# Nanobody Variants Against Bleomycin Resistance Protein

Target, bleomycin resistance protein: MPPKTTLLSTIPVLPTEDMARDVAWYAEKTGFTKVGGDDMYAILQRENLELHLQWHANTEDDPLLGGSVVRIHVENILPIFEEFVQRGTVSPQKLRMGTDWGTNEFGFYDPNKNAIFIMEDV

Starting nanobody, numbered sequentially along the chain: QWQLVESGGGLVQAGGSLRLSCTASGFTSEPHFSGWYRQTAGNEREWVAFIHKTGDILYADSVKGRFTISRDNAKNTVYLQMNSLKPEDTAVYYCATQHKENGDGVTYWGQGTPVTVSS

A model of the two together, with the target as the first chain:
Amino acid sequence: MPPKTTLLSTIPVLPTEDMARDVAWYAEKTGFTKVGGDDMYAILQRENLELHLQWHANTEDDPLLGGSVVRIHVENILPIFEEFVQRGTVSPQKLRMGTDWGTNEFGFYDPNKNAIFIMEDV
Amino acid sequence: QWQLVESGGGLVQAGGSLRLSCTASGFTSEPHFSGWYRQTAGNEREWVAFIHKTGDILYADSVKGRFTISRDNAKNTVYLQMNSLKPEDTAVYYCATQHKENGDGVTYWGQGTPVTVSS
Repeated sequence: MPPKTTLLSTIPVLPTEDMARDVAWYAEKTGFTKVGGDDMYAILQRENLELHLQWHANTEDDPLLGGSVVRIHVENILPIFEEFVQRGTVSPQKLRMGTDWGTNEFGFYDPNKNAIFIMEDV
Repeated sequence: QWQLVESGGGLVQAGGSLRLSCTASGFTSEPHFSGWYRQTAGNEREWVAFIHKTGDILYADSVKGRFTISRDNAKNTVYLQMNSLKPEDTAVYYCATQHKENGDGVTYWGQGTPVTVSS
């Protein structure tokens, strides 16, 4: 067999203006917890997934360019939806069944207006 | 040609029970999600209960402990057992089921079943 590159994963890096606040927010609201990094760059993990946070001063010379979108594939969306409702991260009305692009999903914003979606293919 | 047939609604006194049924036919795929929504006049439909193909179940807070969703795969039927009914449960109830037909995942809706709970 010829040698082949194996692609393993992709890791979103999301901007934050307040690292301590947002590390705490992600732990409380999503279960992603810090496993490495420093005050300028945090590595967050939940099970097999990583999200990274990168600090920005939110100034003209170092803007906070929010509006990133992360989509997290899951199998069996109901338990994680119930969990996120219990955490206060989403309201019970936010579960969408049967999107036009073939998913069941819900979404929410982090404190920097990055959008996180949890979705299951139908 | 697919079909969803709902039954079991009607008028009931507060504290009573009803069982709604939704029987699916004509689908070539097994359902991914099945569930029940309800709608009162002038409001959007709200979900009531879902059952996932894995058997996992979710209930709206307003019905937890009073309603039970179940599925009979041999009959292609989803049930909603509604106990301890309250006047605020009065609504038109819709069954919903998701099937992947011709490569597209689509939610299919029943015609609606009126339920009236008198005080």

All structures and outcomes were computed by prediction, and none was measured in the laboratory.

1. The mutation Q98L replaced the binder's Gln98, in CDR3, which hydrogen-bonded to target Asn104 and lay against target Val122. The prediction was a worse binder. No reliable complex emerged, possibly because leucine kept the bulk of glutamine without its hydrogen bond.

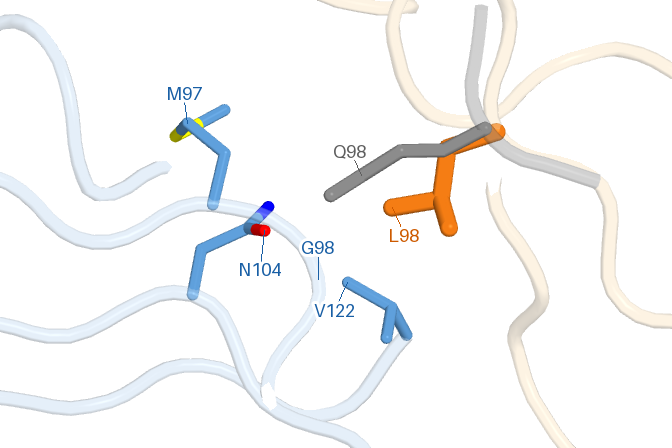
Q98L near target Asn104 and Val122, with the old side chain gray, the new one orange and target residues blue. Throughout, dashed lines are the polar contacts of just the one model drawn; some don't hold up in repeat predictions, and the text doesn't count them.

2. This design combined F33N in CDR1, D56S in CDR2 and T107I in CDR3. Phe33 had rested on target Ile77, Leu78 and Met97, Asp56 had hydrogen-bonded to target Asn76, and Thr107 had grazed target Met97 and Gly98. In the model, the mutations made the binder less sticky. Its placement became uncertain. A polar asparagine may have suited the hydrophobic patch poorly, although its effect was not isolated.

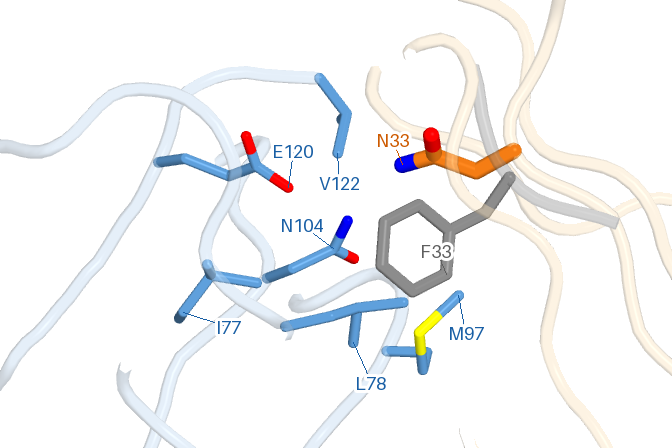
F33N near target Ile77, Leu78 and Met97.

3. H32E in CDR1 accompanied D56N and L58R in CDR2. His32 had hydrogen-bonded to target Glu120 and Asp56 to target Asn76, while Leu58 had covered target Leu78, Phe81 and Glu82. With these mutations, affinity was expected to decrease. The new contacts could not be assigned, but an acid facing Glu120 and a charge on a largely nonpolar surface were both plausible liabilities.

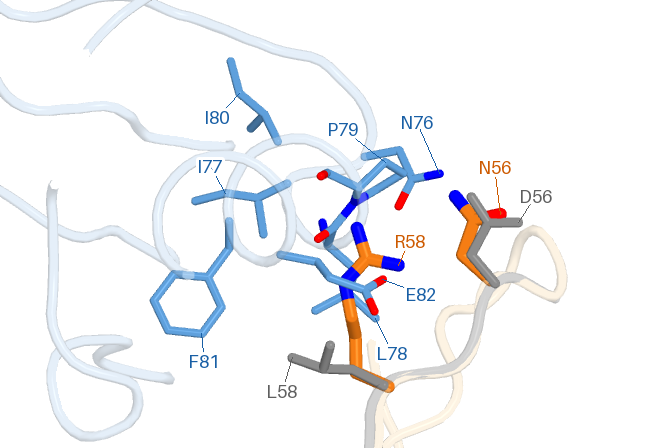
L58R and D56N, overlaid on the parent's pose, near target Asn76, Leu78, Phe81 and Glu82.

4. G105F put an aromatic ring on a CDR3 glycine that only brushed target Val122. The computed result was a poorer binder. No dependable binding mode was found, and the loop may have needed glycine's small size or flexibility.

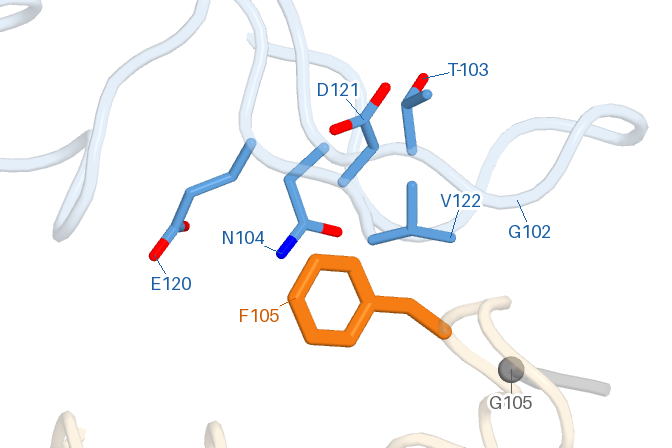
G105F near target Gly102, Asn104 and Val122.

5. H52Q altered a CDR2 histidine that leaned on target Asn76 and hydrogen-bonded to target Glu120. The mutation loosened the binder's predicted grip. The complex was poorly defined, suggesting that a flexible amide could not reproduce the ring's fit.

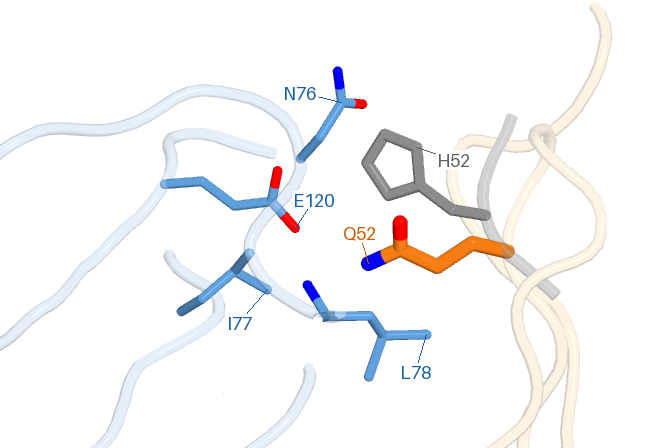
H52Q near target Asn76 and Glu120.

6. H52N, Q98Y and G105F were made together, replacing the hydrogen-bond partners of target Glu120 and Asn104 and the glycine beside target Val122. With all three present, affinity was expected to fall. The binder had no trustworthy placement. G105F had already been unfavorable alone, so the other mutations could not be judged.

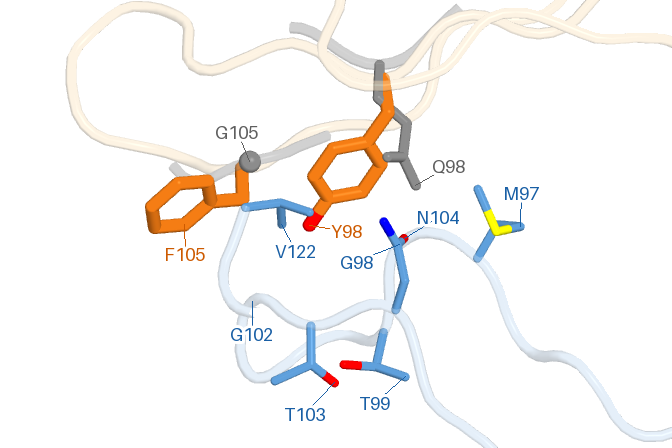
Q98Y and G105F near target Met97, Asn104 and Val122.

7. F50N replaced a CDR2 phenylalanine seated on target Leu78, Leu95 and Met97. A weaker binder was predicted. No convincing complex formed, probably because a small polar residue could not cover these hydrophobic side chains.

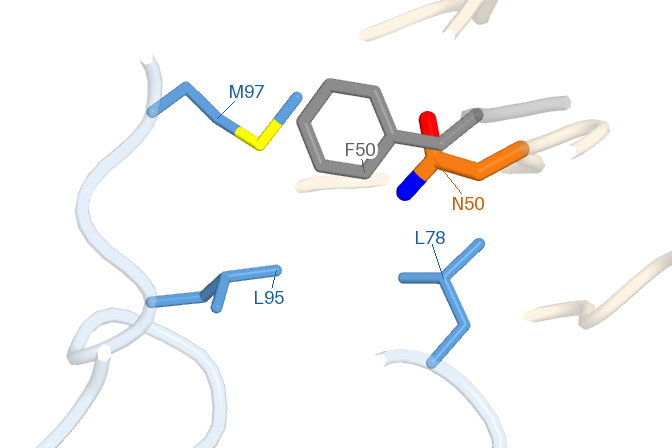
F50N near target Leu78, Leu95 and Met97.

8. Q98A shortened the glutamine that contacted target Asn104 and Val122. In the model, it made the binder far stickier, and this design became the parent sequence. Ala98 merely grazed Val122, but binder Phe33 gained contact with target Gly98 and Asn104, and framework Tyr37 hydrogen-bonded to the backbone of target Met97. Phe33 left target Leu78, binder Phe50 left target Leu95, and binder Lys64 lost its salt bridge to target Glu82. The smaller residue may have given the Phe33 ring room to settle.

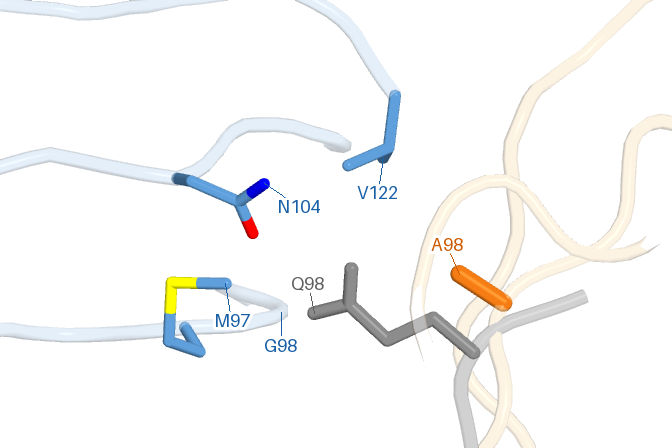
Q98A near target Met97, Gly98, Asn104 and Val122.

9. D104R reversed the charge of the binder's Asp104, a CDR3 residue with no consistent target contact. With this reversal, affinity was expected to drop sharply. The binding mode became uncertain, a result the parent's contacts did not explain.

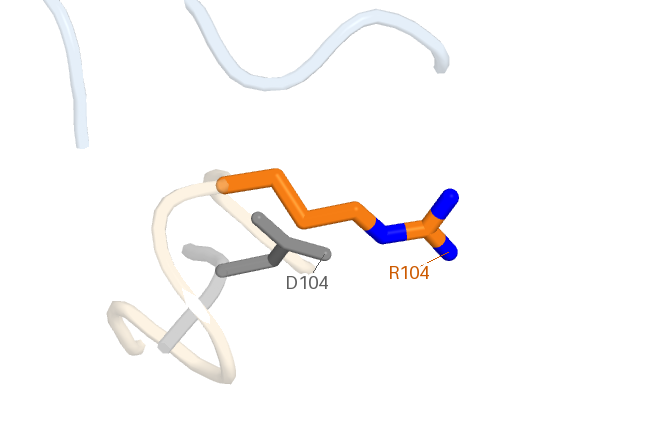
D104R, overlaid on the parent's pose, with no target residue close enough to draw.

10. A98Q, H99V and D104R changed three CDR3 residues, of which Ala98 skimmed target Val122 and the others made no lasting contact. The prediction was a worse binder. Gln98 regained its hydrogen bond to target Asn104, Val99 found no steady partner, and Arg104 brushed target Asp100 and Trp101. Binder Phe33 withdrew from target Gly98, and binder Tyr37 lost its hydrogen bond. Undoing Q98A probably contributed, though the three effects were not separated.

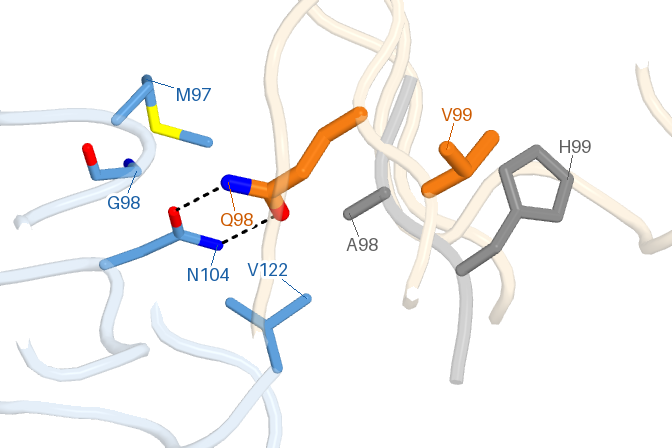
A98Q and H99V near target Met97, Gly98, Asn104 and Val122.

11. L58W enlarged the CDR2 leucine lying on target Leu78, Phe81 and Glu82. It left the modelled binder far less sticky. No credible complex remained, suggesting that tryptophan was too large to fit against this target helix.

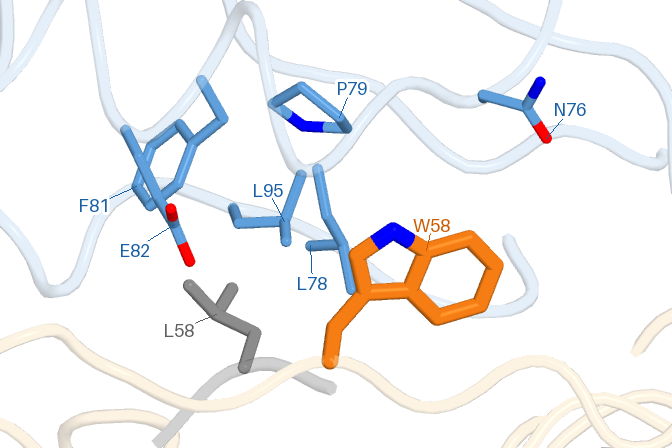
L58W near target Leu78, Phe81 and Glu82.

12. T107Y replaced a CDR3 threonine that sat against target Gly98. With tyrosine there, affinity was expected to decrease greatly. The binder could not be placed reliably, perhaps because the ring crowded the target loop.

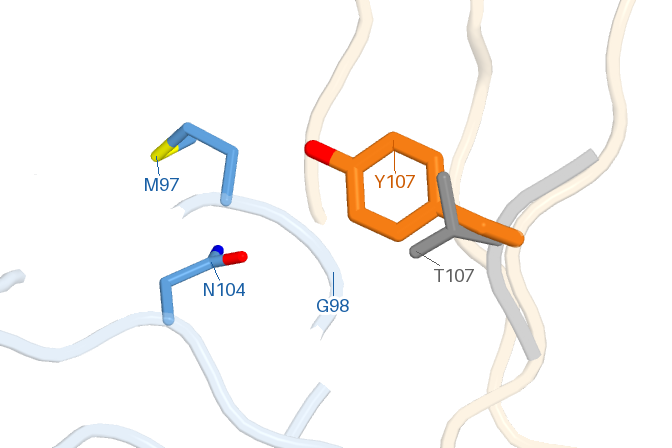
T107Y near target Met97, Gly98 and Asn104.

13. D56G removed a CDR2 side chain that hydrogen-bonded to target Asn76. The computed result was a weaker binder. Gly56 only grazed target Leu78, and framework Trp47 lost its hydrogen bond to the backbone of target Pro92. The missing bond to Asn76, or a more flexible loop, could account for the decline.

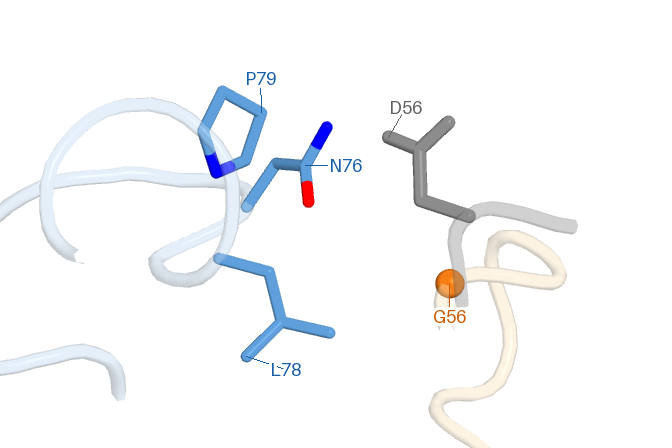
D56G near target Asn76, Leu78 and Pro79.

14. F33L, D56S and T107V were combined. Phe33 had touched target Met97, Gly98, Asn104 and Val122, Asp56 had bonded to target Asn76, and Thr107 had met target Gly98. Together the mutations tightened the predicted grip, and this design became the parent sequence. The binder shifted, with Leu33 resting on target Leu78, Met97 and Asn104, and Val107 on target Met97 and Gly98. Ser56 kept the Asn76 hydrogen bond and also reached Leu78. Binder Phe50 gained target Leu78 and Leu95, and binder His32 bonded to the backbone of target Asp121, although binder Tyr37 lost its hydrogen bond. Better hydrophobic fit was a likely cause, but no single mutation could be credited.

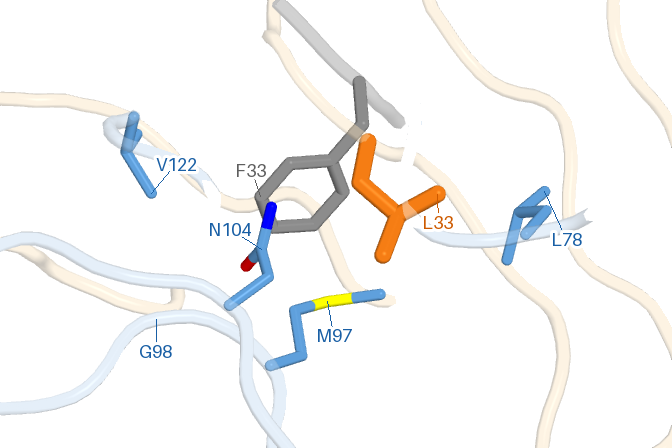
F33L near target Leu78, Met97 and Asn104.

15. H32L replaced the CDR1 histidine that hydrogen-bonded to target Glu120 and the Asp121 backbone and touched target Val122. With leucine there, affinity was expected to stay about the same, and the parent sequence was kept. Leu32 still lay against Glu120 and Val122, so packing may have mattered more here than hydrogen bonding.

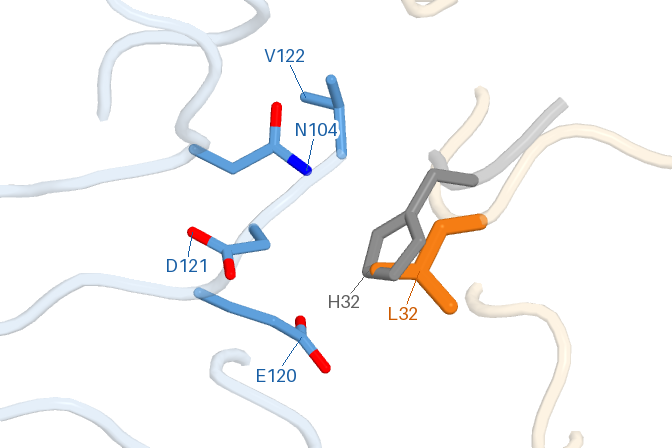
H32L near target Glu120, Asp121 and Val122.

16. A98Q restored glutamine in place of an alanine that now touched target Met97. A better binder was predicted, and it became the parent sequence. Gln98 contacted target Met97 and Val122 and hydrogen-bonded to target Asn104. Binder Leu33 left Asn104, and hydrogen bonds to the target backbone at Thr99 and Asp121 disappeared. Alanine had been preferred in design 8, so the mutations of design 14 had changed what this position needed, perhaps because Leu33 left more room than phenylalanine.

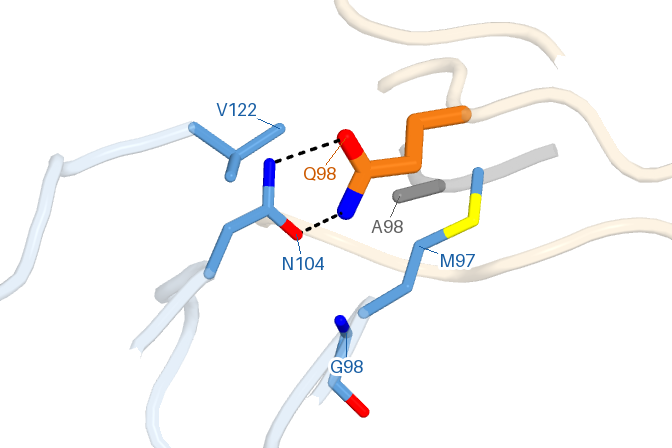
A98Q near target Met97, Asn104 and Val122.

17. S34T, H52W and V107L changed one residue in each CDR. Ser34 had brushed target Met97, Val107 had pressed against it, and His52 had touched target Asn76 and Leu78 while hydrogen-bonding to target Glu120. In the model, the mutations made the binder much less sticky. Its position was unresolved. All three added bulk, so crowding was plausible, but none was tested alone.

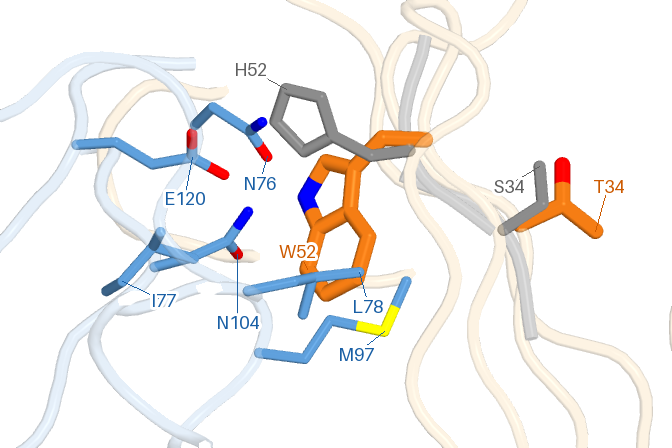
H52W and S34T, overlaid on the parent's pose, near target Asn76, Leu78, Met97 and Glu120.

Design 16 ranked highest and was predicted to bind far better than the starting nanobody. It differed from the start by F33L, D56S and T107V, position 98 having returned to glutamine.

Final sequence: QWQLVESGGGLVQAGGSLRLSCTASGFTSEPHLSGWYRQTAGNEREWVAFIHKTGSILYADSVKGRFTISRDNAKNTVYLQMNSLKPEDTAVYYCATQHKENGDGVVYWGQGTPVTVSS

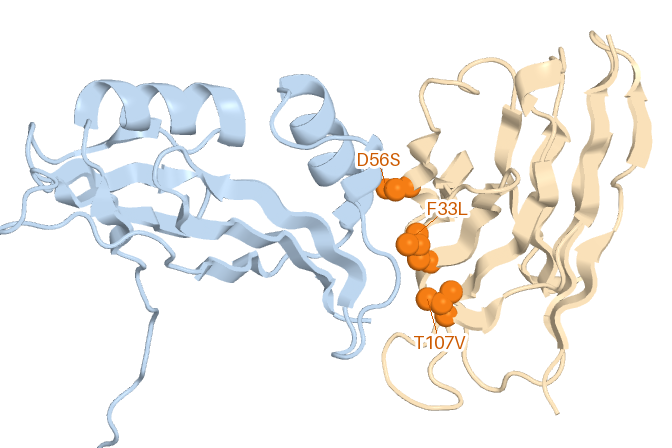
The final complex, with the target pale blue, the binder pale orange and side chains that differ from the start as orange spheres.

The predictions favored a binder that covered target Leu78 and Met97 with well-fitted hydrophobic side chains. Binder Leu33 and Phe50 spanned both, Leu58 lay along the helix bearing Leu78, and Tyr37, Ala96 and Val107 surrounded Met97. Polar contacts bordered this patch: binder His52 with target Glu120, Thr54 and Ser56 with target Asn76, Trp47 with the backbone of target Pro92, and Lys64 with target Glu82. Binder position 32 accepted histidine or leucine. Position 98 depended on its surroundings, favoring alanine in the starting sequence but glutamine, bonded to target Asn104, alongside Leu33, Ser56 and Val107.

The predictions disfavored a small polar residue at binder position 50, glutamine at 52, glycine at 56 and large aromatic rings at 58, 105 or 107. They also argued against arginine in place of binder Asp104, even though that aspartate had no steady contact with the target.